Redesigning a small binder for a HAD-superfamily hydrolase, one step at a time

A binder for this surface has to solve two problems at once. The target, a HAD-superfamily hydrolase (subfamily IA, variant 1) from an unclassified Microgenomates group, offers greasy patches that want to be covered, but sets them among charged side chains of both signs. A side chain that suits one neighbor may offend the next. The binder is a 71-residue miniprotein. Every structure and every outcome below is computed, not measured, so each effect on binding is a prediction from modeled complexes.

Target sequence: MINAVIFDFDGVIADSLGVALQTVNQFLRYWRKKPLTKDFIRAHDLEVVFHNYGTNRIQELILFLQIRSSIRKNLARISIHEHIYPIMTSMARTNALSILTWNSPNNVLDFLRIHHLHNYFVAVHGNFLMFNKEKGINDLVNKENLRKECVVYIGDEPRDVRAAKKAGVKSIAVDWGYSDRQLLEKAFPDAIASNSEQLLDLIAKI
Starting binder sequence: MLELVPLKFLDNVESDDDDVDDDGSKYITVEEYEERRKRGRRRATPAEFRKNPKLQRRFARLIRAALSDDR

Predicted starting complex, target first:
């Protein structure tokens, strides 16, 4: 039975794709490359997109840091995905809630406080760089003394599903974030939710 | 690394980032967040960065983690 839920932040809780895309397209403009659209990003694995664009590792670091800075500067303009508010009270009654994210814990907690959600959560584990989500899940499980069979990870991208599998925890993907449903299906999550009612039902049954 | 840090990267180095793990990650409870918010948080200035080896090591770990992504 699930009693702990770990959320990704960007694309699951925070509707931040627009700000992230704006930052990416500002960089592409300076490099004289075509801008990306939300539909393109949602239909393609972000790892593949960056590699196919020919960016080197330093450019990726610069872009990553600028995306974080841009989200921090625009916290007041970023909304919560509408599916999140209805589920927090119900979910927090039976589950310890935590966040695992690329984003800085201070950004995430400032955002949650603005939206009156921070007290639903136990903790935020963040600041990790790409490809460390498996370790981040394991660290959270240890720090919070969780049992992996009772943990579900909620993500919005194929890499979230892969990280959950590697860490040995269940995964539910939500299709309202950075990746569309077809892309998520290719990663074989344990389930996919499209709204708050489906997410709550899946957590109770998985 | 000291003399090569562009000012725009300091937006990502906070003056109170003492609890960073070896991999550059940070775990913070909501209770700890509230205590730190009462103290006030701010970003490191260039002068603070040049004077503070802890901030320099945090930034160096961030760079190394970003450049070593095959783990």
């Amino acid at each position: 039975m699930i009693n702990a839920v770990i959320f990704d932040f960007d694309g699951v809780i925070a509707d931040s794709l627009g700000v992230a895309l704006q930052t990416v397209n500002q960089f592409l403009r300076y490099w004289r490359k075509k801008p990306l659209t939300k539909d393109f990003i949602r239909a393609h694995d972000l790892e593949v997109v960056f590699h196919n664009y020919g960016t080197n590792r330093i450019q990726e670091l610069i872009l990553f840091l600028q995306i974080r800075s841009s989200i921090r500067k625009n916290l007041a303009r970023i909304s919560i995905h509408e599916h999140i508010y209805p589920i927090m009270t119900s979910m927090a009654r039976t589950n310890a809630l935590s966040i695992l994210t690329w984003n800085s814990p201070n950004n995430v907690l400032d955002f949650l406080r603005i939206h009156h959600l921070h007290n639903y959560f136990v903790a935020v584990h963040g600041n990790f760089l790409m490809f460390n989500k498996e370790k981040g899940i394991n660290d959270l499980v240890n720090k919070e003394n969780l049992r992996k069979e009772c943990v579900v990870y909620i993500g919005d991208e194929p890499r979230d599903v892969r990280a959950a599998k590697k860490a040995g925890v269940k995964s539910i993907a939500v299709d309202w974030g950075y990746s569309d449903r077809q892309l998520l299906e290719k990663a074989f999550p344990d389930a996919i939710a499209s709204n708050s009612e489906q997410l709550l039902d899946l957590i109770a049954k998985i | 690394m000291l003399e090569l840090v562009p000012l725009k990267f300091l937006d990502n180095v906070e003056s109170d980032d003492d609890d960073v793990d070896d991999d550059g990650s940070k775990y913070i409870t909501v209770e700890e967040y509230e205590e730190r918010r009462k103290r006030g948080r701010r970003r490191a200035t260039p002068a603070e960065f040049r004077k503070n080896p802890k901030l320099q090591r945090r930034f160096a770990r961030l760079i190394r983690a970003a450049l070593s992504d095959d783990r």

On the target, I58, I62 and L65 form a greasy stretch of helix, with basic R68, R72 and K73 close by. L109 lies near both acidic D110 and basic R113. The strand from A123 to N127 has an exposed edge, and K143 and E144 put opposite charges side by side. The binder lays its first helix along the first region and its second helix near L109, and pairs its short strand with the target's strand. In each step, changes are made to the parent sequence, meaning the best design so far.

In our computational screen, K8L together with R41L is predicted to strengthen binding, so the pair is carried forward. Position 8 is on the binder's first helix, where K8 only grazes the target's Q66. L8 lies against I62, L65 and Q66. Position 41 is in a loop: R41 hydrogen-bonds to N106 and forms a salt bridge with D110, while L41 keeps only contact with N106. A likely reason for the gain is that a greasy side chain suits the I62 and L65 patch better than a charged one, though the two changes are not separated.

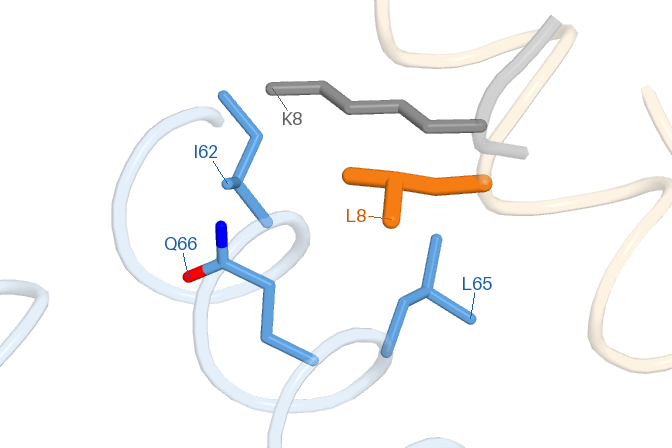
K8L on the binder, with the old side chain in gray, the new one in orange and target residues I62, L65 and Q66 in blue. Here and below, any dashes link polar atoms that lie close in one sampled model; the discussion ignores those that don't recur across predictions.

Here L2H is examined together with F9S. Predicted binding to the target is diminished by the pair, and the parent sequence stays. Both positions are on the first helix. L2 rests on the target's I58, and H2 has no lasting contact. F9 has only a slight contact with L65, and S9 has an equally slight one with S69. Nearby, the binder's M1 and V5 lose their hold on I62, while L4 and L7 gain one. Swapping two greasy residues for polar ones probably suits this greasy stretch poorly, but the blame cannot be divided.

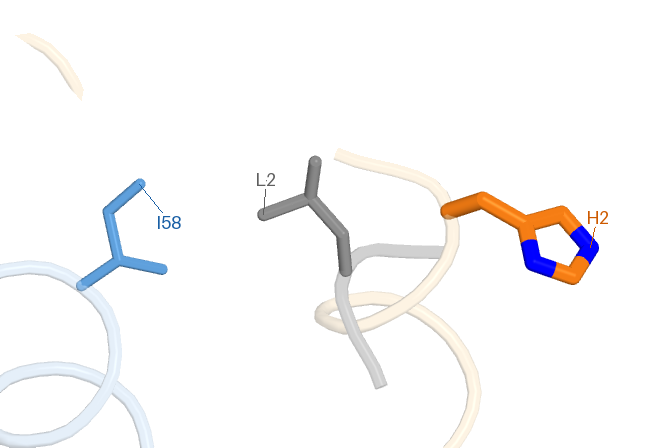
L2H on the binder, with target residue I58.

The variant carrying M1V and L2F is about the same as the parent sequence in predicted binding, and it is not kept. M1, at the very start of the chain, touches the target's Y30, W31 and I62, and L2 touches I58. Neither V1 nor F2 holds any steady contact. Losing so much contact without a predicted penalty suggests that this end of the binder contributes little, although the contacts alone do not say why.

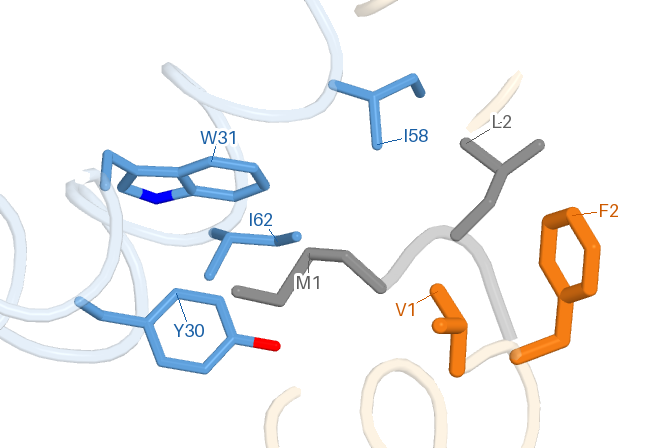
M1V and L2F on the binder, with target residues Y30, W31, I58 and I62.

Now, when it comes to Y27R with L41R, predicted binding to the target gets better, and both changes join the parent sequence. Position 27 is on the binder's strand. Y27 covers A123, H125, K143 and E144 and hydrogen-bonds to E144. R27 keeps A123 and H125 and forms a salt bridge with E144. In the loop, R41 returns, restoring the hydrogen bond to N106 and the salt bridge with D110. Placing positive charges beside two target acids plausibly explains the gain, but the pair is tested only together.

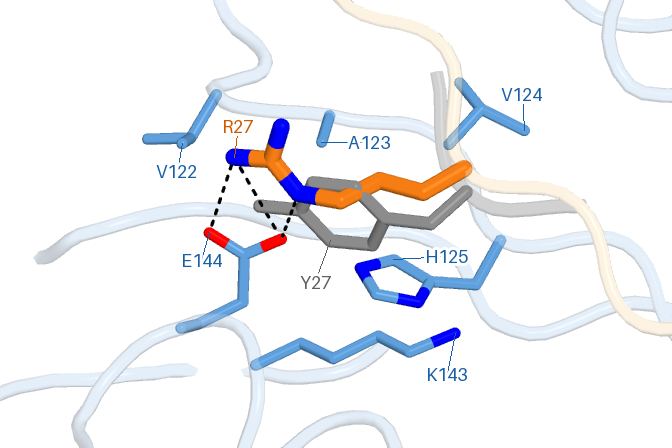
Y27R on the binder, with target residues V122, A123, V124, H125, K143 and E144.

Next entry — R61E, binder against the target: about level with the parent sequence by prediction, so R61 stays. Position 61 is on the binder's fourth helix, and neither the arginine nor the glutamate has a steady contact with the target. Reversing a charge that meets no partner would be expected to matter little.

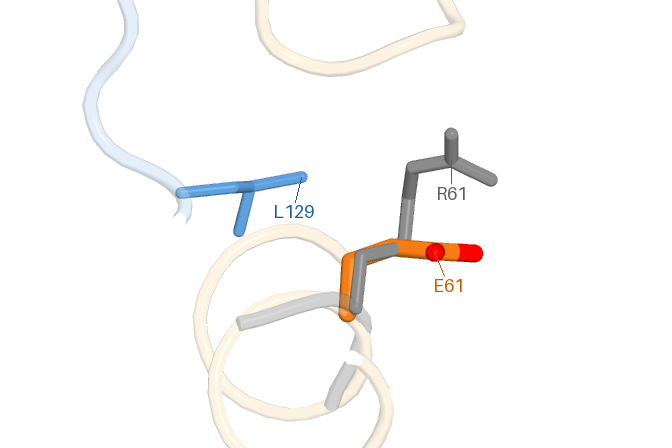
R61E on the binder, with target residue L129.

In our computational screen, Y33R together with A65Y is predicted to weaken binding, and the parent sequence stands. Y33, on the second helix, touches L109, D110 and R113 and hydrogen-bonds to D110. R33 forms a salt bridge with D110 and still meets L109, but loses R113. On the fourth helix, A65 lies against F131; Y65 does too, and its side chain adds a hydrogen bond to the backbone of N132. One possible reason for the loss is that a positive charge at 33 is less at ease near the target's own R113. The part played by A65Y is unknown.

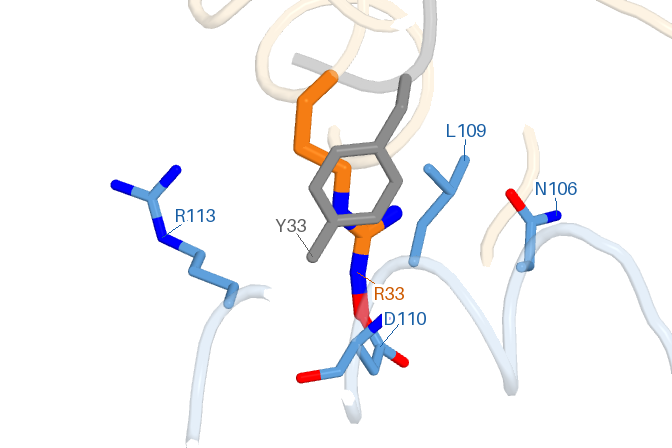
Y33R on the binder, with target residues N106, L109, D110 and R113.

Here K26E is examined with L67E. Predicted binding to the target is essentially unaffected, and neither change is kept. K26, on the binder's strand, touches P105 and pairs backbone to backbone with G126, and E26 does the same. L67, on the fourth helix, rests on I58, whereas E67 has only faint contact with R57 and I58. The unchanged backbone pairing may explain why position 26 accepts a reversed charge.

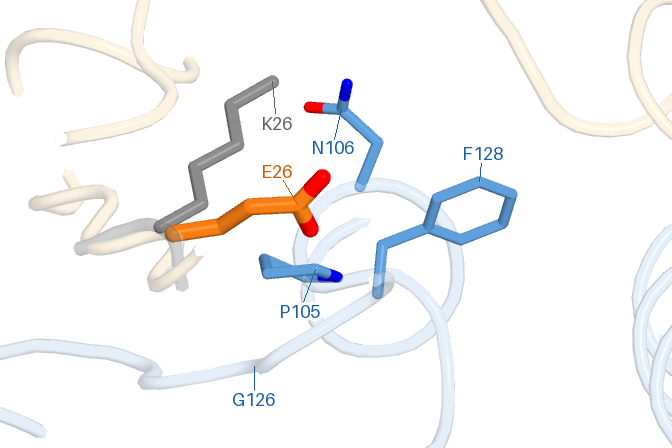
K26E on the binder, with target residues P105, N106, G126 and F128.

The variant with V30Y and A66L is about equal to the parent sequence in predicted binding, and is set aside. On the second helix, V30 touches H118 and N119, while Y30 reaches L109, R113 and H118. On the fourth helix, L66 keeps A66's contacts with L61 and F131, and its backbone gains a hydrogen bond to R57. Elsewhere, E34 loses its salt bridge with R113 and R41 its hydrogen bond to N106. The gains and losses may simply offset each other.

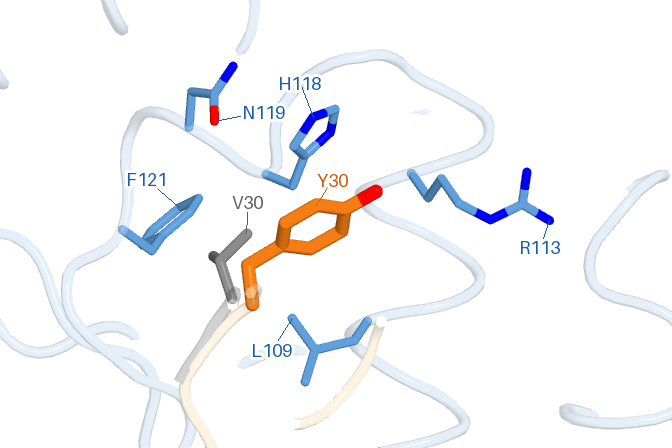
V30Y on the binder, with target residues L109, R113, H118, N119 and F121.

Now, when it comes to N12Y with D21Q, predicted binding to the target gets worse, and the parent sequence is retained. N12, on the first helix, touches L65 and R68, and its side chain hydrogen-bonds to the backbone of L65 and to R68 and S69. Y12 keeps only contact with R68. In a loop, D21 forms a salt bridge with K143 that Q21, being uncharged, cannot replace. Lost polar partners at both positions are a reasonable explanation, with no way to say which matters more.

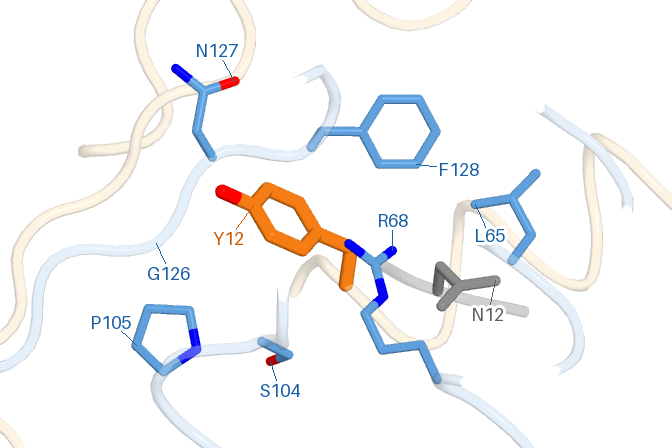
N12Y on the binder, with target residues L65, R68, S104, P105, G126, N127 and F128.

Next entry — I28L and A66N, binder against the target: roughly no change from the parent sequence by prediction, so neither is adopted. I28, on the binder's strand, touches P105 and L109 and pairs through its backbone with V124. L28 keeps all of this and adds N106. N66 keeps A66's contact with L61 but loses F131. Leucine and isoleucine are similar in size and greasiness, which fits the flat result.

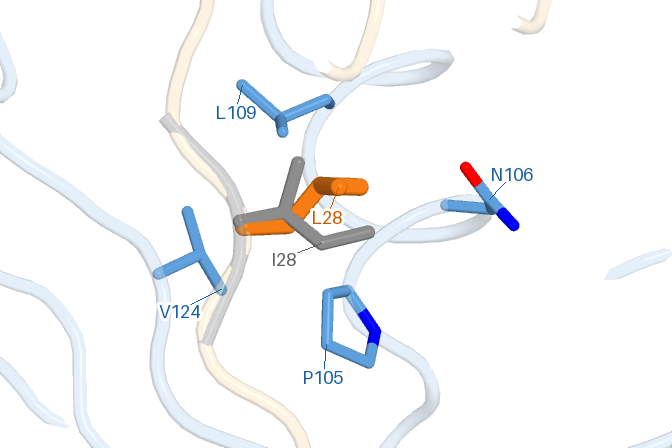
I28L on the binder, with target residues P105, N106, L109 and V124.

In our computational screen, K26Q together with E48D is predicted to strengthen binding, and both are carried forward. Q26 has the same contacts as K26: P105, and the backbone pairing with G126. Position 48, on the third helix, has no steady target contact before or after. The one difference is a new hydrogen bond from the binder's E34 to H118. The contacts at the changed positions do not explain the gain.

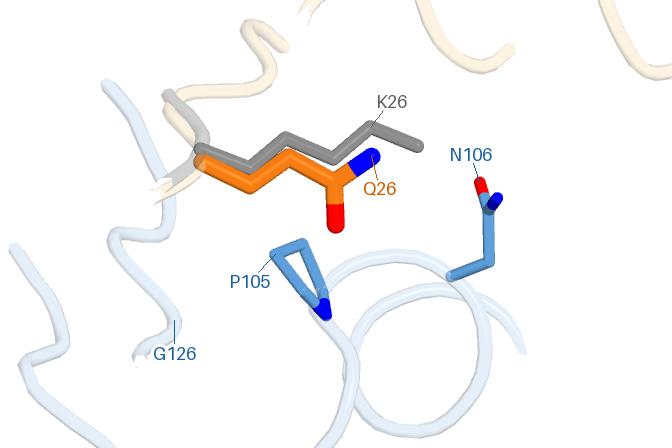
K26Q on the binder, with target residues P105, N106 and G126.

Here P6L is examined. Predicted binding to the target is enhanced by it, and L6 enters the parent sequence. Position 6 is on the first helix and touches nothing on the target as either residue. M1 gains contact with I58, while L62 loses L65. Because proline fits poorly within helices and leucine fits well, the benefit may come from a steadier helix rather than from direct contact.

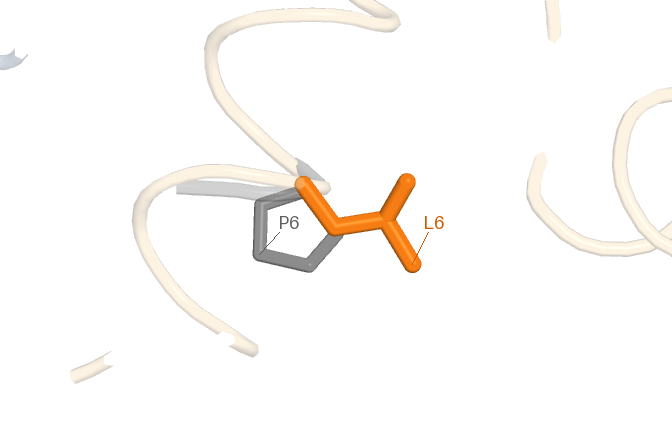
P6L on the binder, with no target residue close enough to be drawn.

The R61W variant is about the same as the parent sequence in predicted binding, and R61 is kept. R61 has only a trace of contact with the target's L129, and W61 lies firmly against it. The added aromatic contact brings no clear predicted benefit, and the contacts do not show why.

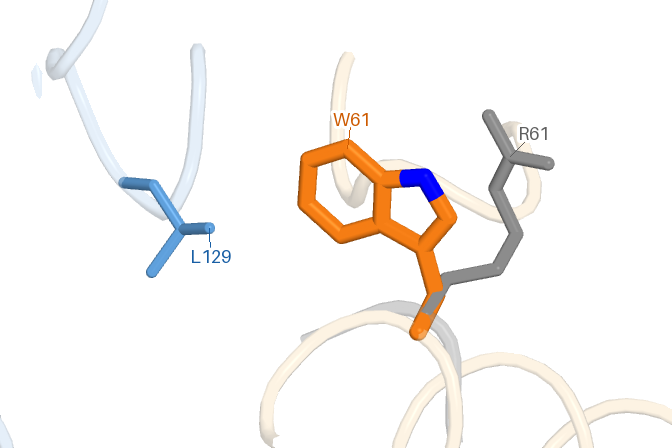
R61W on the binder, with target residue L129.

Now, when it comes to D11E with Y33E, predicted binding to the target gets worse, and the parent sequence remains. On the first helix, E11 keeps all of D11's links: the hydrogen bond to S69, the backbone hydrogen bond to R72, and salt bridges with R72 and K73. E33 gains a salt bridge with R113, but gives up Y33's hydrogen bond to D110 and places a negative charge near that acid. This repulsion is a likely contributor, although D11E is not tested alone.

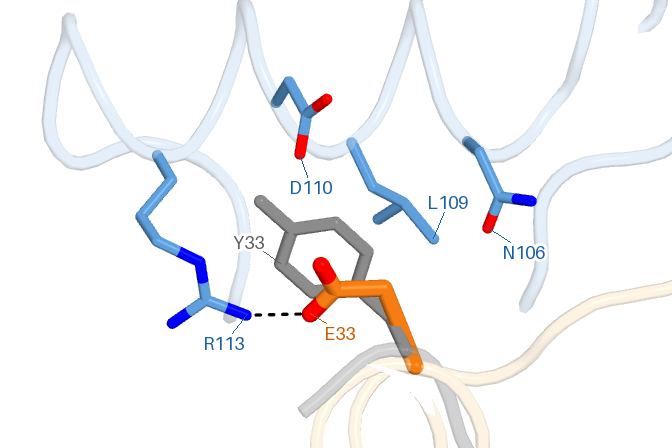
Y33E on the binder, with target residues N106, L109, D110 and R113.

Next entry — N12E and R71E, binder against the target: a predicted regression from the parent sequence, so both are dropped. E12 forms salt bridges with R68 and R72 and keeps the hydrogen bond to S69, but loses contact with L65, including the hydrogen bond to its backbone. In a loop near the end of the chain, R71 forms a salt bridge with E60. E71 loses it and sits near another target acid, E47. That swap of attraction for repulsion may account for part of the loss.

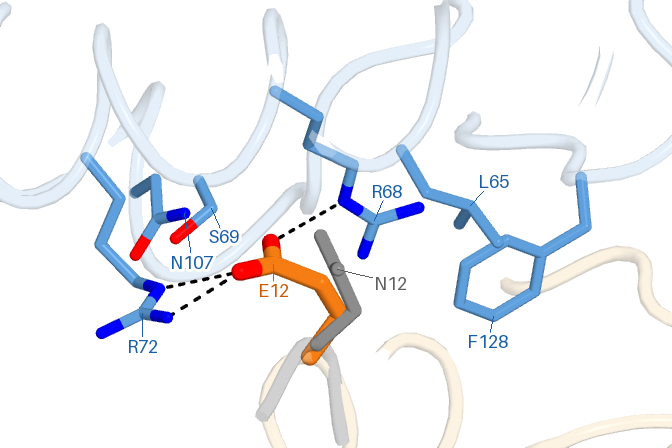
N12E on the binder, with target residues L65, R68, S69, R72, N107 and F128.

The best design overall is therefore the parent sequence that took in P6L. Compared with the starting binder it carries P6L, K8L, K26Q, Y27R and E48D, with R41 back in place, and it is predicted to bind far better.

Final binder sequence: MLELVLLLFLDNVESDDDDVDDDGSQRITVEEYEERRKRGRRRATPADFRKNPKLQRRFARLIRAALSDDR

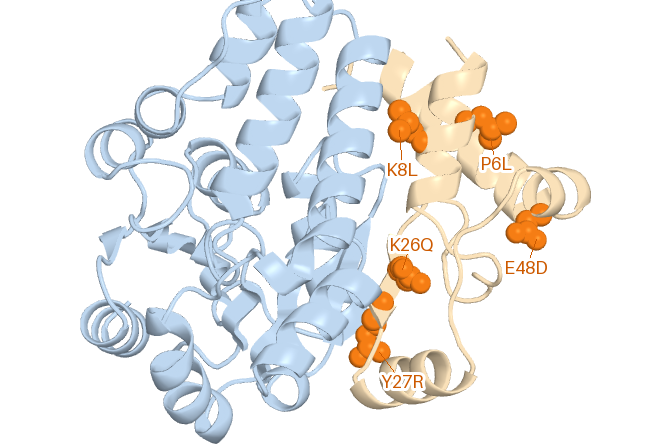
The whole final complex, with the target in pale blue, the binder in pale orange, and the side chains that differ from the start as orange spheres.

Taken together, the predictions favor a binder that matches each part of this surface in kind. Along the first helix, they favor a greasy side chain at 8 against I62 and L65, and asparagine at 12, where both tyrosine and glutamate came with losses, each alongside another change. D11 answers R72 and K73. At 33, a neutral tyrosine that can hydrogen-bond looks best between D110 and R113, since variants with either charge did worse, again in company. Arginine at 27 suits E144, R41 suits D110, R71 suits E60, and D21 suits K143, though none of these was isolated. On the strand, position 26 tolerates varied side chains while its backbone pairing holds, and 28 accepts isoleucine or leucine. Positions 30, 61 and 66 look permissive. What to avoid is polar residues in place of greasy ones on the first helix, charge at 33, and the loss or reversal of a charge that already has a partner. Helix-friendly residues away from the contact surface also deserve attention, as P6L suggests.